A tyrosine one place from the end of the chain marks one edge of the site considered here on the addiction module toxin RelE. The rest of the site is a sheet carrying exposed leucine and isoleucine side chains, bordered by a serine-bearing loop and a helix rich in glutamate.

The target sequence is: MAFRVEFSELAAEEFRKLDKPVRERIARKLQTVALNPSRYLTRLSSVEAFKLRVGNYRAIVDVAWEQKMIYVLSVGHRSTVYR

The starting binder, a three-helix miniprotein of 77 residues, is: HNYTPEEMAEINDDFRWLAGHIKGFATQAAKESTGRRRELALELLEVIKEFEAAPDSEESELMKKILALFFKVQAAQ

Backbone model:
């Protein structure tokens, strides 16, 4: 059974601001990852979080394995700098 | 797991990237919220400041603390 995908408040706002084609690419990738998260996610080994790459964009997610949920913490262009 | 220097540089970049995005969120939350949510957002900003000044050896523990507070801010009204 596929994992549910939920967005943090931050990630939802960031996702909404992306160009539509980019949003569609990221959504399709998240759907694919949700079918088998352990196959597709790259763990940030010093933190219990995972990086997902989609072209020049990245999403950092938390995974609640027992609840079968992927929680998108933040998403955006890998070169975007916030102050 | 043993990481190459290049892999460690990417992990550090990911931590800094994430901390920056969360900093923007926490700044806005502190401005727009009151009560517990505002207090947690201010605490989160303090830990992010600590993260920005920290040596690499402290980054993972501080990022864990950042994420814990980030979840708490979102759960608070």
């Amino acid at each position: 059974m596929a994992f549910r995908v939920e967005f943090s408040e931050l990630a939802a706002e960031e996702f909404r601001k992306l160009d539509k084609p980019v949003r569609e690419r990221i959504a399709r990738k998240l759907q694919t990852v949700a079918l088998n998260p352990s196959r597709y996610l790259t763990r940030l080994s010093s933190v219990e979080a995972f990086k997902l790459r989609v072209g020049n964009y990245r999403a950092i997610v938390d995974v609640a394995w027992e609840q079968k949920m992927i929680y998108v913490l933040s998403v955006g262009h890998r070169s975007t700098v916030y102050r | 797991h043993n990481y190459t220097p290049e892999e460690m540089a990417e992990i550090n970049d990911d931590f800094r990237w994430l901390a920056g995005h969360i900093k923007g969120f926490a700044t806005q939350a502190a401005k727009e919220s009151t009560g517990r949510r505002r207090e947690l957002a201010l605490e989160l900003l303090e830990v992010i400041k600590e993260f920005e000044a920290a040596p690499d050896s402290e980054e993972s523990e501080l990022m864990k603390k950042i994420l814990a507070l980030f979840f708490k801010v979102q759960a608070a009204q």

Nothing here is measured in a laboratory: every structure and every effect comes from computational prediction.

At the outset, the binder's first helix lays Trp17 and Leu18 on the sheet, while His21 hydrogen-bonds to target Glu14 and Ser74. Its third helix adds Met63, Phe70 and Phe71 to the interface. All mutations are in the binder, and each mutant is built from and compared with the current lead, the best design so far.

The first mutant changes Asp14 to Ala, Ala29 to Lys and Phe71 to Lys, and predicted binding is improved. Ala14 gives up salt bridges to target Lys51 and Arg58 but still touches target Leu44. Lys29, on the first helix, reaches target Glu9, and Lys71 trades aromatic packing for a salt bridge to target Asp62. Pairing with these acids plausibly outweighs the losses, although no single mutation can be credited. This mutant becomes the current lead.

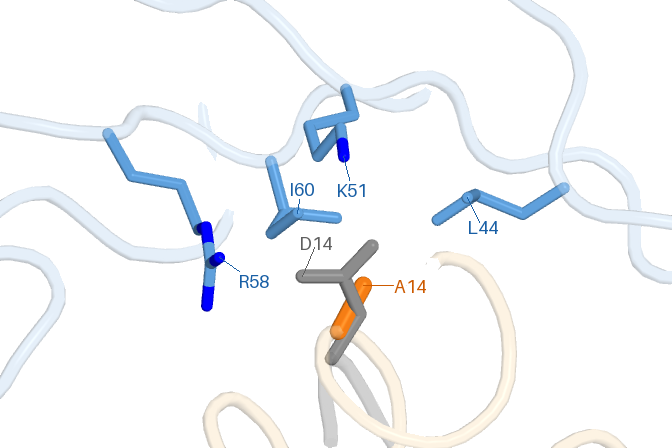
Asp14 to Ala, with the old side chain in gray, the new one in orange, and target Leu44, Lys51, Arg58 and Ile60 in blue. Throughout, dashed lines are the polar contacts of just the one model drawn; the text counts only contacts that most of the models share.

Changing Trp17 to Ile, Arg37 to Lys and Gln74 to Tyr greatly reduces predicted binding. The binder can no longer be placed reliably, so only the old contacts offer clues. Trp17 lies across the sheet and hydrogen-bonds to the target backbone, while Arg37 and Gln74 engage target Glu9. Isoleucine has neither the breadth of an indole nor its NH donor, making that loss a likely contributor.

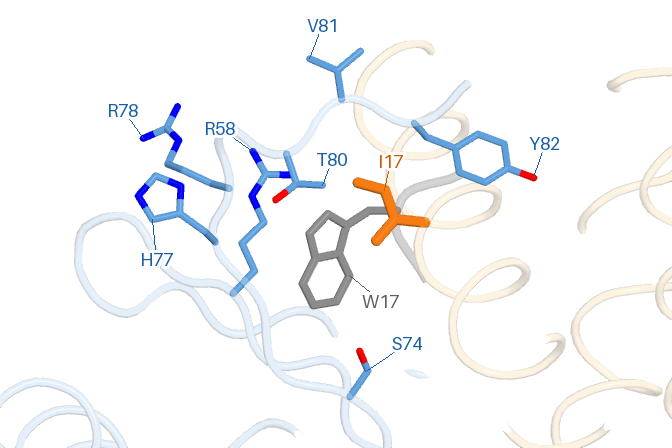
Trp17 to Ile, near target Arg58, Ser74, His77 and Thr80.

With Ile22 to Trp and Phe70 to Gln, the modelled interaction gets weaker. Phe70 covers target Ser8, Leu10 and Leu73, whereas polar Gln70 scarcely reaches the surface. Trp22 takes over the same patch from the first helix and adds a backbone hydrogen bond, yet a ring supplied from that direction appears to be an incomplete substitute.

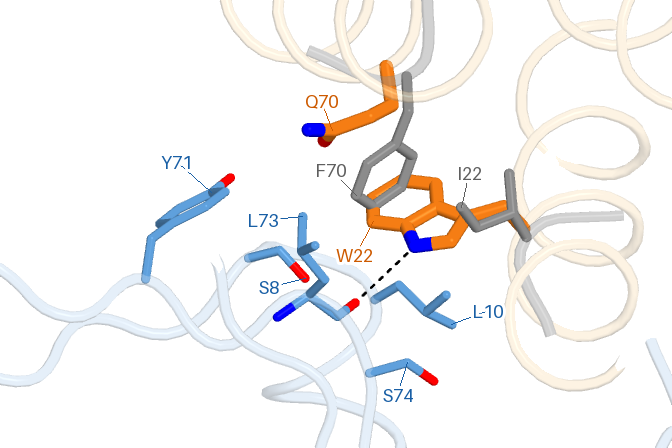
Ile22 to Trp and Phe70 to Gln, with target Ser8, Leu10, Tyr71 and Leu73.

The pair Phe25 to Met and Met63 to Leu is expected to hurt. Phe25 rests on target Glu9 and Leu10, but methionine retains only the leucine contact. Leu63 meets target Val47 just as Met63 does. The visible loss is thus at position 25, where a flat ring may cover the target helix better than a flexible chain.

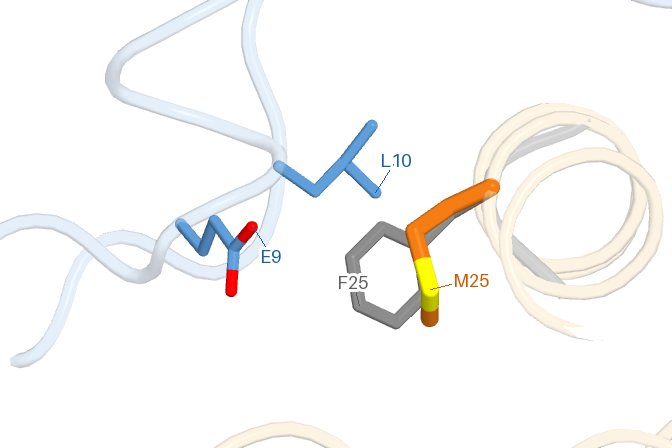
Phe25 to Met, beside target Glu9 and Leu10.

A mutant carrying Tyr3 to Gln, Thr27 to Val and Phe70 to Met has reduced predicted binding. Gln3 only grazes target Ser45, against which the tyrosine sits, and Val27 loses a marginal contact with target Tyr82. Met70 keeps target Leu10 but releases target Ser8 and Leu73, suggesting that hydrophobicity alone is not enough at position 70.

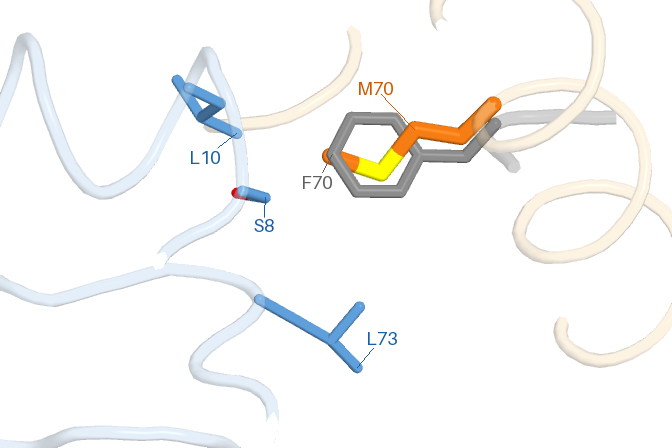
Phe70 to Met, with target Ser8, Leu10 and Leu73.

Mutating Lys23 to Arg and Lys71 to Arg leaves predicted binding essentially unchanged. Arg71 preserves the salt bridge to target Asp62, while Arg23 sits more loosely by target Tyr82 than lysine does. Either positive side chain seems to serve at position 71. The current lead keeps its lysines.

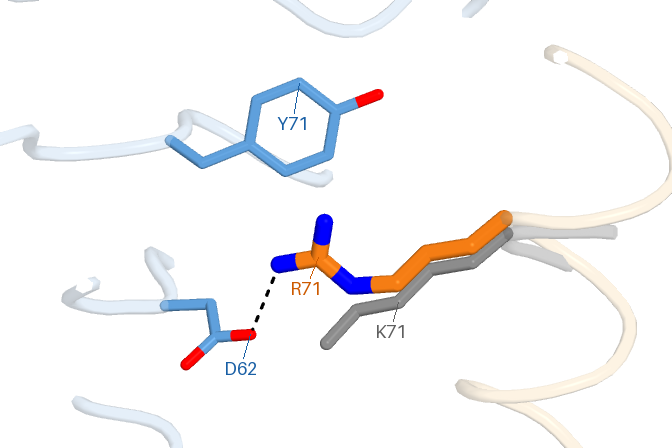
Lys71 to Arg, near target Asp62 and Tyr71.

The combination of Gly20 to Trp, Met63 to Trp and Lys64 to Ser makes the modelled interaction much weaker. Trp20 finds target Val81 and Trp63 stays on target Val47, but short Ser64 largely surrenders the lysine's packing against target Ser46 and Val47. These contacts do not fully explain so large a drop; the bulky indoles may be hard to accommodate.

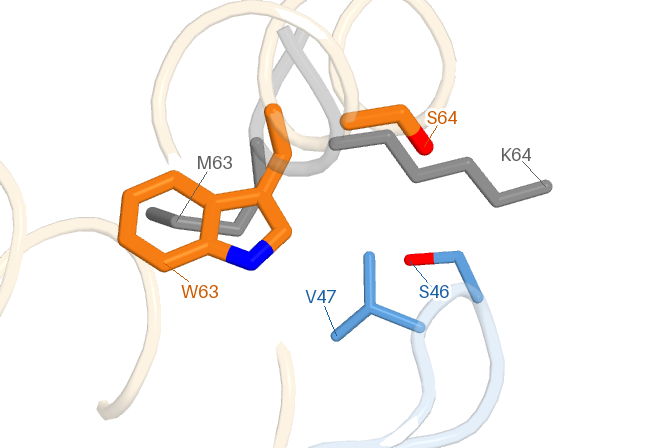
Lys64 to Ser and Met63 to Trp, beside target Ser46 and Val47.

Next come Tyr3 to Phe, Phe25 to Met and Lys29 to Gln, which sharply reduce predicted binding. Phe3 still lies against target Ser45. Met25 again loses touch with target Glu9, and neutral Gln29 now forfeits the salt bridge to that same acid. The drop exceeds that of the earlier Met25 mutant, consistent with a useful charge at position 29, though the accompanying mutations differ.

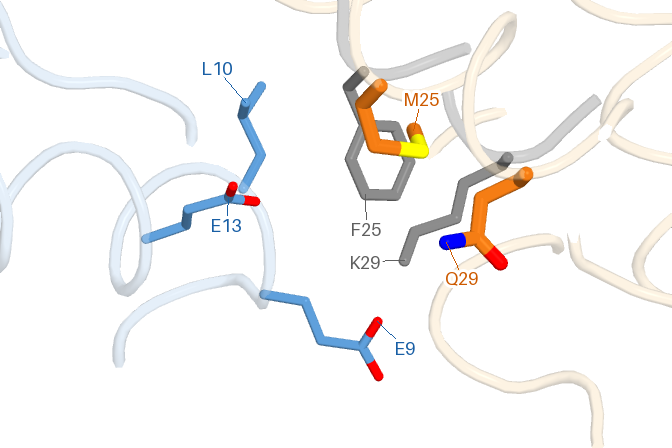
Phe25 to Met and Lys29 to Gln, with target Glu9, Leu10 and Glu13.

Together, Trp17 to Phe, Arg37 to Gln and Gln74 to Ala are expected to hurt badly. Phe17 retains much of the packing on the sheet, but has no donor for the backbone of target His77, Arg78 or Thr80. Target Glu9 meanwhile loses its salt bridge from Arg37, on the second helix, and its backbone hydrogen bond from Gln74. Removing polar anchors in separate parts of the site probably compounds the cost.

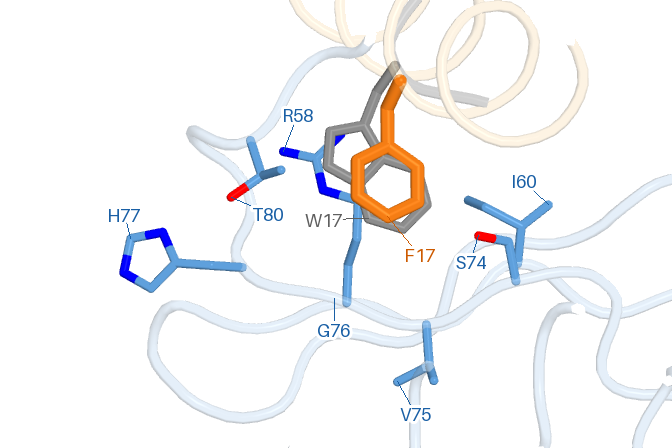
Trp17 to Phe, among target Arg58, Ile60, Val75, Gly76, His77 and Thr80.

After Leu67 to Trp, Phe70 to Trp and Gln77 to Val, the modelled interaction is far weaker, and no dependable arrangement of the complex emerges. In the current lead, Leu67 and Phe70 both press on target Leu73, so enlarging both may crowd the third helix off the sheet. A valine side chain also cannot reproduce the hydrogen bond from Gln77 to target Glu9.

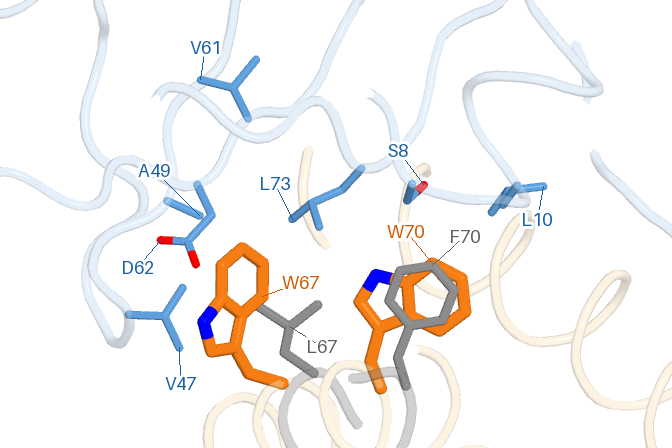
Leu67 to Trp and Phe70 to Trp, near target Leu10, Val47 and Leu73.

Introducing Asp13 to Leu, Met63 to Ala and Leu67 to Thr reduces predicted binding severely. The new contacts are too uncertain to read. Chemically, the mutant lacks the charge that pairs Asp13 with target Arg58, and it offers less hydrophobic surface to target Val47 and Leu73. Any of these losses could contribute.

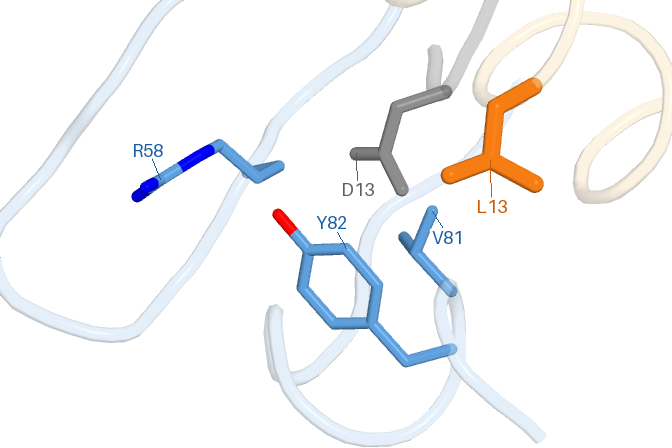
Asp13 to Leu, with target Arg58, Val81 and Tyr82.

When Phe25 to Ile, Lys29 to Gln and Leu67 to Phe are combined, the modelled interaction weakens greatly, leaving the binder's position unresolved. The ring and the charge that face target Glu9 are again removed together, which may be explanation enough. The effect of a larger residue at position 67, next to target Leu73, cannot be separated out.

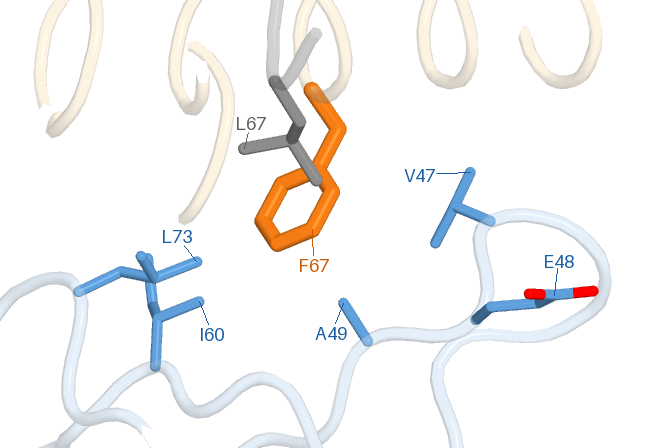
Leu67 to Phe, among target Val47, Ala49, Ile60 and Leu73.

For Ala14 to Tyr, His21 to Lys and Lys23 to Gln, predicted binding is much reduced, with no trustworthy structure to inspect. His21 ordinarily hydrogen-bonds to target Glu14, Ser74 and the backbone of Thr80. Its compact ring can both donate and accept, whereas lysine only donates, so this network is probably disturbed. Added bulk near target Leu44 and the removal of Lys23 from target Tyr82 may also matter.

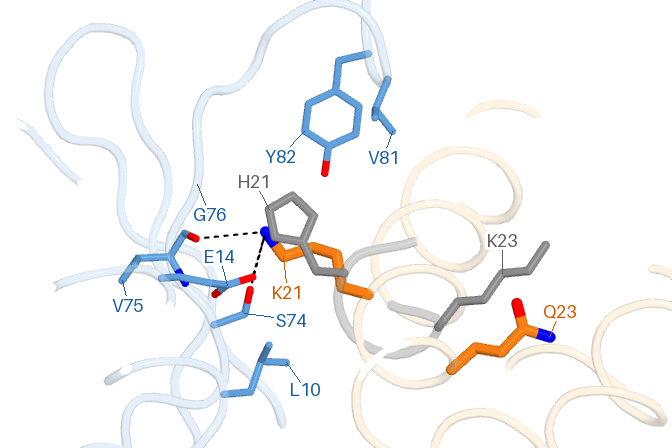
His21 to Lys and Lys23 to Gln, near target Glu14, Ser74 and Tyr82.

Another mutant joins Trp17 to Phe, Gly20 to Val and Ser60 to Glu, and the modelled interaction gets weaker. Phe17 once more packs without the indole's hydrogen bonds, Val20 finds no lasting partner, and Asp13 switches from target Arg58 to target Lys51. On the third helix, Glu60 gains hydrogen bonds to target Ser45 and Ser46, apparently too little to offset the changes along the first.

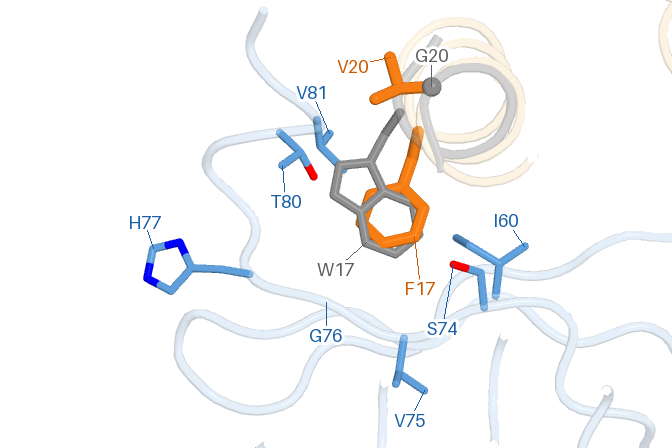
Trp17 to Phe and Gly20 to Val, with target Ile60, His77, Thr80 and Val81.

The set Ala14 to Tyr, Phe15 to Tyr and Lys71 to Asn is expected to hurt a great deal. Tyr14 spreads over target Leu44, Lys51, Arg58 and Ile60, and Tyr15 hydrogen-bonds to the backbone of target Leu44, but Asn71 loses the salt bridge to target Asp62. Added contacts evidently need not help. The missing charge, or the cost of burying polar groups around the tyrosines, may outweigh them.

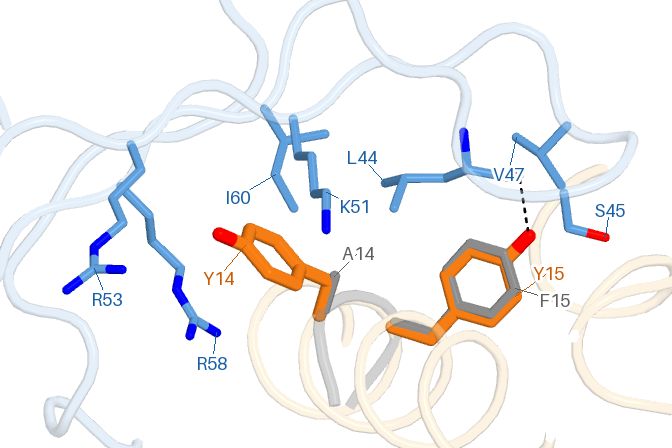
Ala14 to Tyr and Phe15 to Tyr, beside target Leu44, Val47, Lys51 and Arg58.

With Gly20 to Ser, Gly24 to Arg and Ser60 to Glu, the modelled interaction gets stronger. All three original residues only brush the target. Ser20 now fits against target Val81 and Tyr82, hydrogen-bonding to the tyrosine's backbone, and Arg24 leans on the same tyrosine despite the nearby positive charge of target Lys17. Glu60 again bonds to target Ser45 and Ser46. Securing the edges of the site is the likely shared benefit, and all three mutations pass into the current lead.

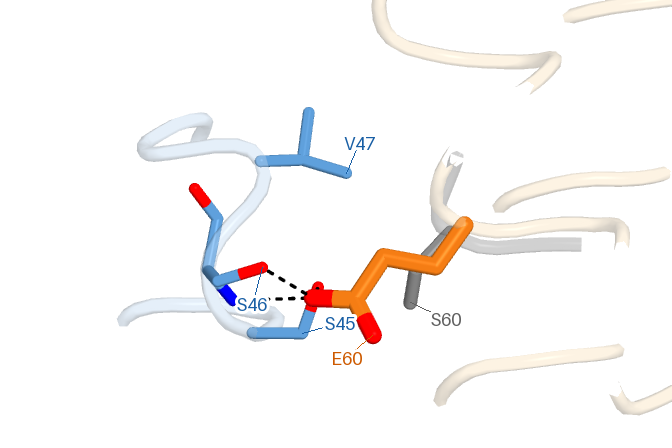
Ser60 to Glu, next to target Ser45, Ser46 and Val47.

Changing Leu18 to Phe and Gln74 to Ile improves predicted binding. Leu18 contacts target Ile60, while the phenyl ring extends to target Leu73 and Ser74 as well. Ile74 gives up hydrogen bonds to target Glu9 and Tyr71, and binder Ile11, Ala14 and Leu67 lose some packing. Fuller coverage of the sheet plausibly repays these losses, though the mutations are not tested apart. Both are carried forward.

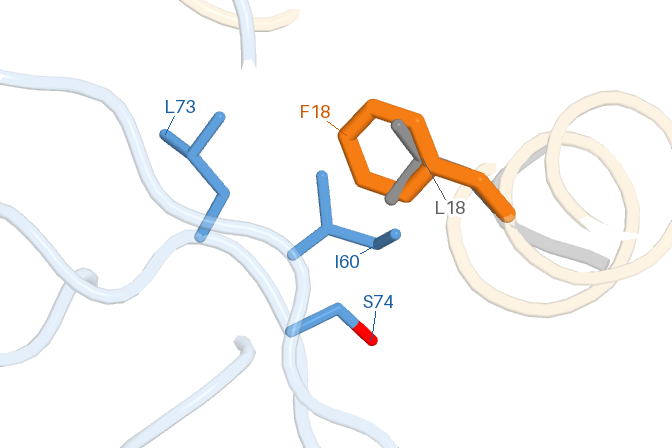
Leu18 to Phe, with target Ile60, Leu73 and Ser74.

Applying His21 to Met, Arg37 to Lys and Leu67 to Phe to this current lead greatly reduces predicted binding. Met21 touches target Glu14 and Tyr82 but makes none of the histidine's hydrogen bonds, and the shorter Lys37 no longer forms a salt bridge with target Glu9. Phe67 packs more widely, on target Val47, Ala49, Ile60 and Leu73. Extra hydrophobic contact seems unable to replace the specific polar pairings.

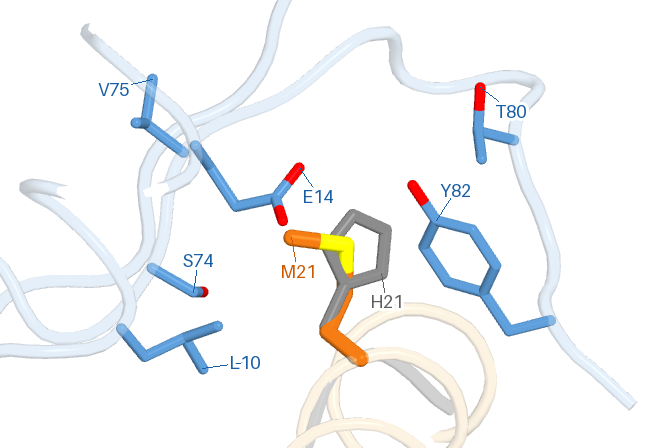
His21 to Met, near target Glu14, Ser74, Thr80 and Tyr82.

The best design overall therefore carries Asp14 to Ala, Leu18 to Phe, Gly20 to Ser, Gly24 to Arg, Ala29 to Lys, Ser60 to Glu, Phe71 to Lys and Gln74 to Ile. Its predicted binding is greatly improved over the start, and its interface is modelled with confidence.

Its sequence is: HNYTPEEMAEINDAFRWFASHIKRFATQKAKESTGRRRELALELLEVIKEFEAAPDSEEEELMKKILALFKKVIAAQ

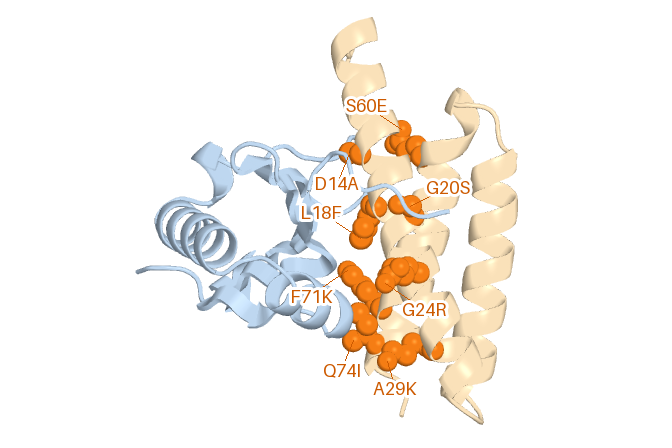
The whole final complex, with RelE in pale blue, the binder in pale orange and side chains that differ from the start as orange spheres.

Against this face of RelE, the predictions favor an aromatic core with well-placed polar partners. Trp17 supplies both a broad ring and a donor to the target backbone, Phe18 covers target Ile60 and Leu73, and Phe25 and Phe70 share target Leu10. Among these rings, His21 provides hydrogen bonds to target Glu14 and Ser74. Around them, the favored charges complement the target: Lys29 and Arg37 for target Glu9, lysine or arginine at position 71 for target Asp62, and Asp13 for target Arg58. At the edges, the preferred design sets a small polar Ser20 and a long Arg24 against target Tyr82, and an acceptor, Glu60, against the target's loop serines.

The predictions disfavor mutants that shrink the core rings, strip hydrogen bonding from positions 17 and 21, or neutralize the paired charges, as well as those with tyrosine at position 14 or added aromatic bulk at positions 20, 63 and 67. Because the mutations always come in groups, these preferences are firmer for the combinations than for any one residue.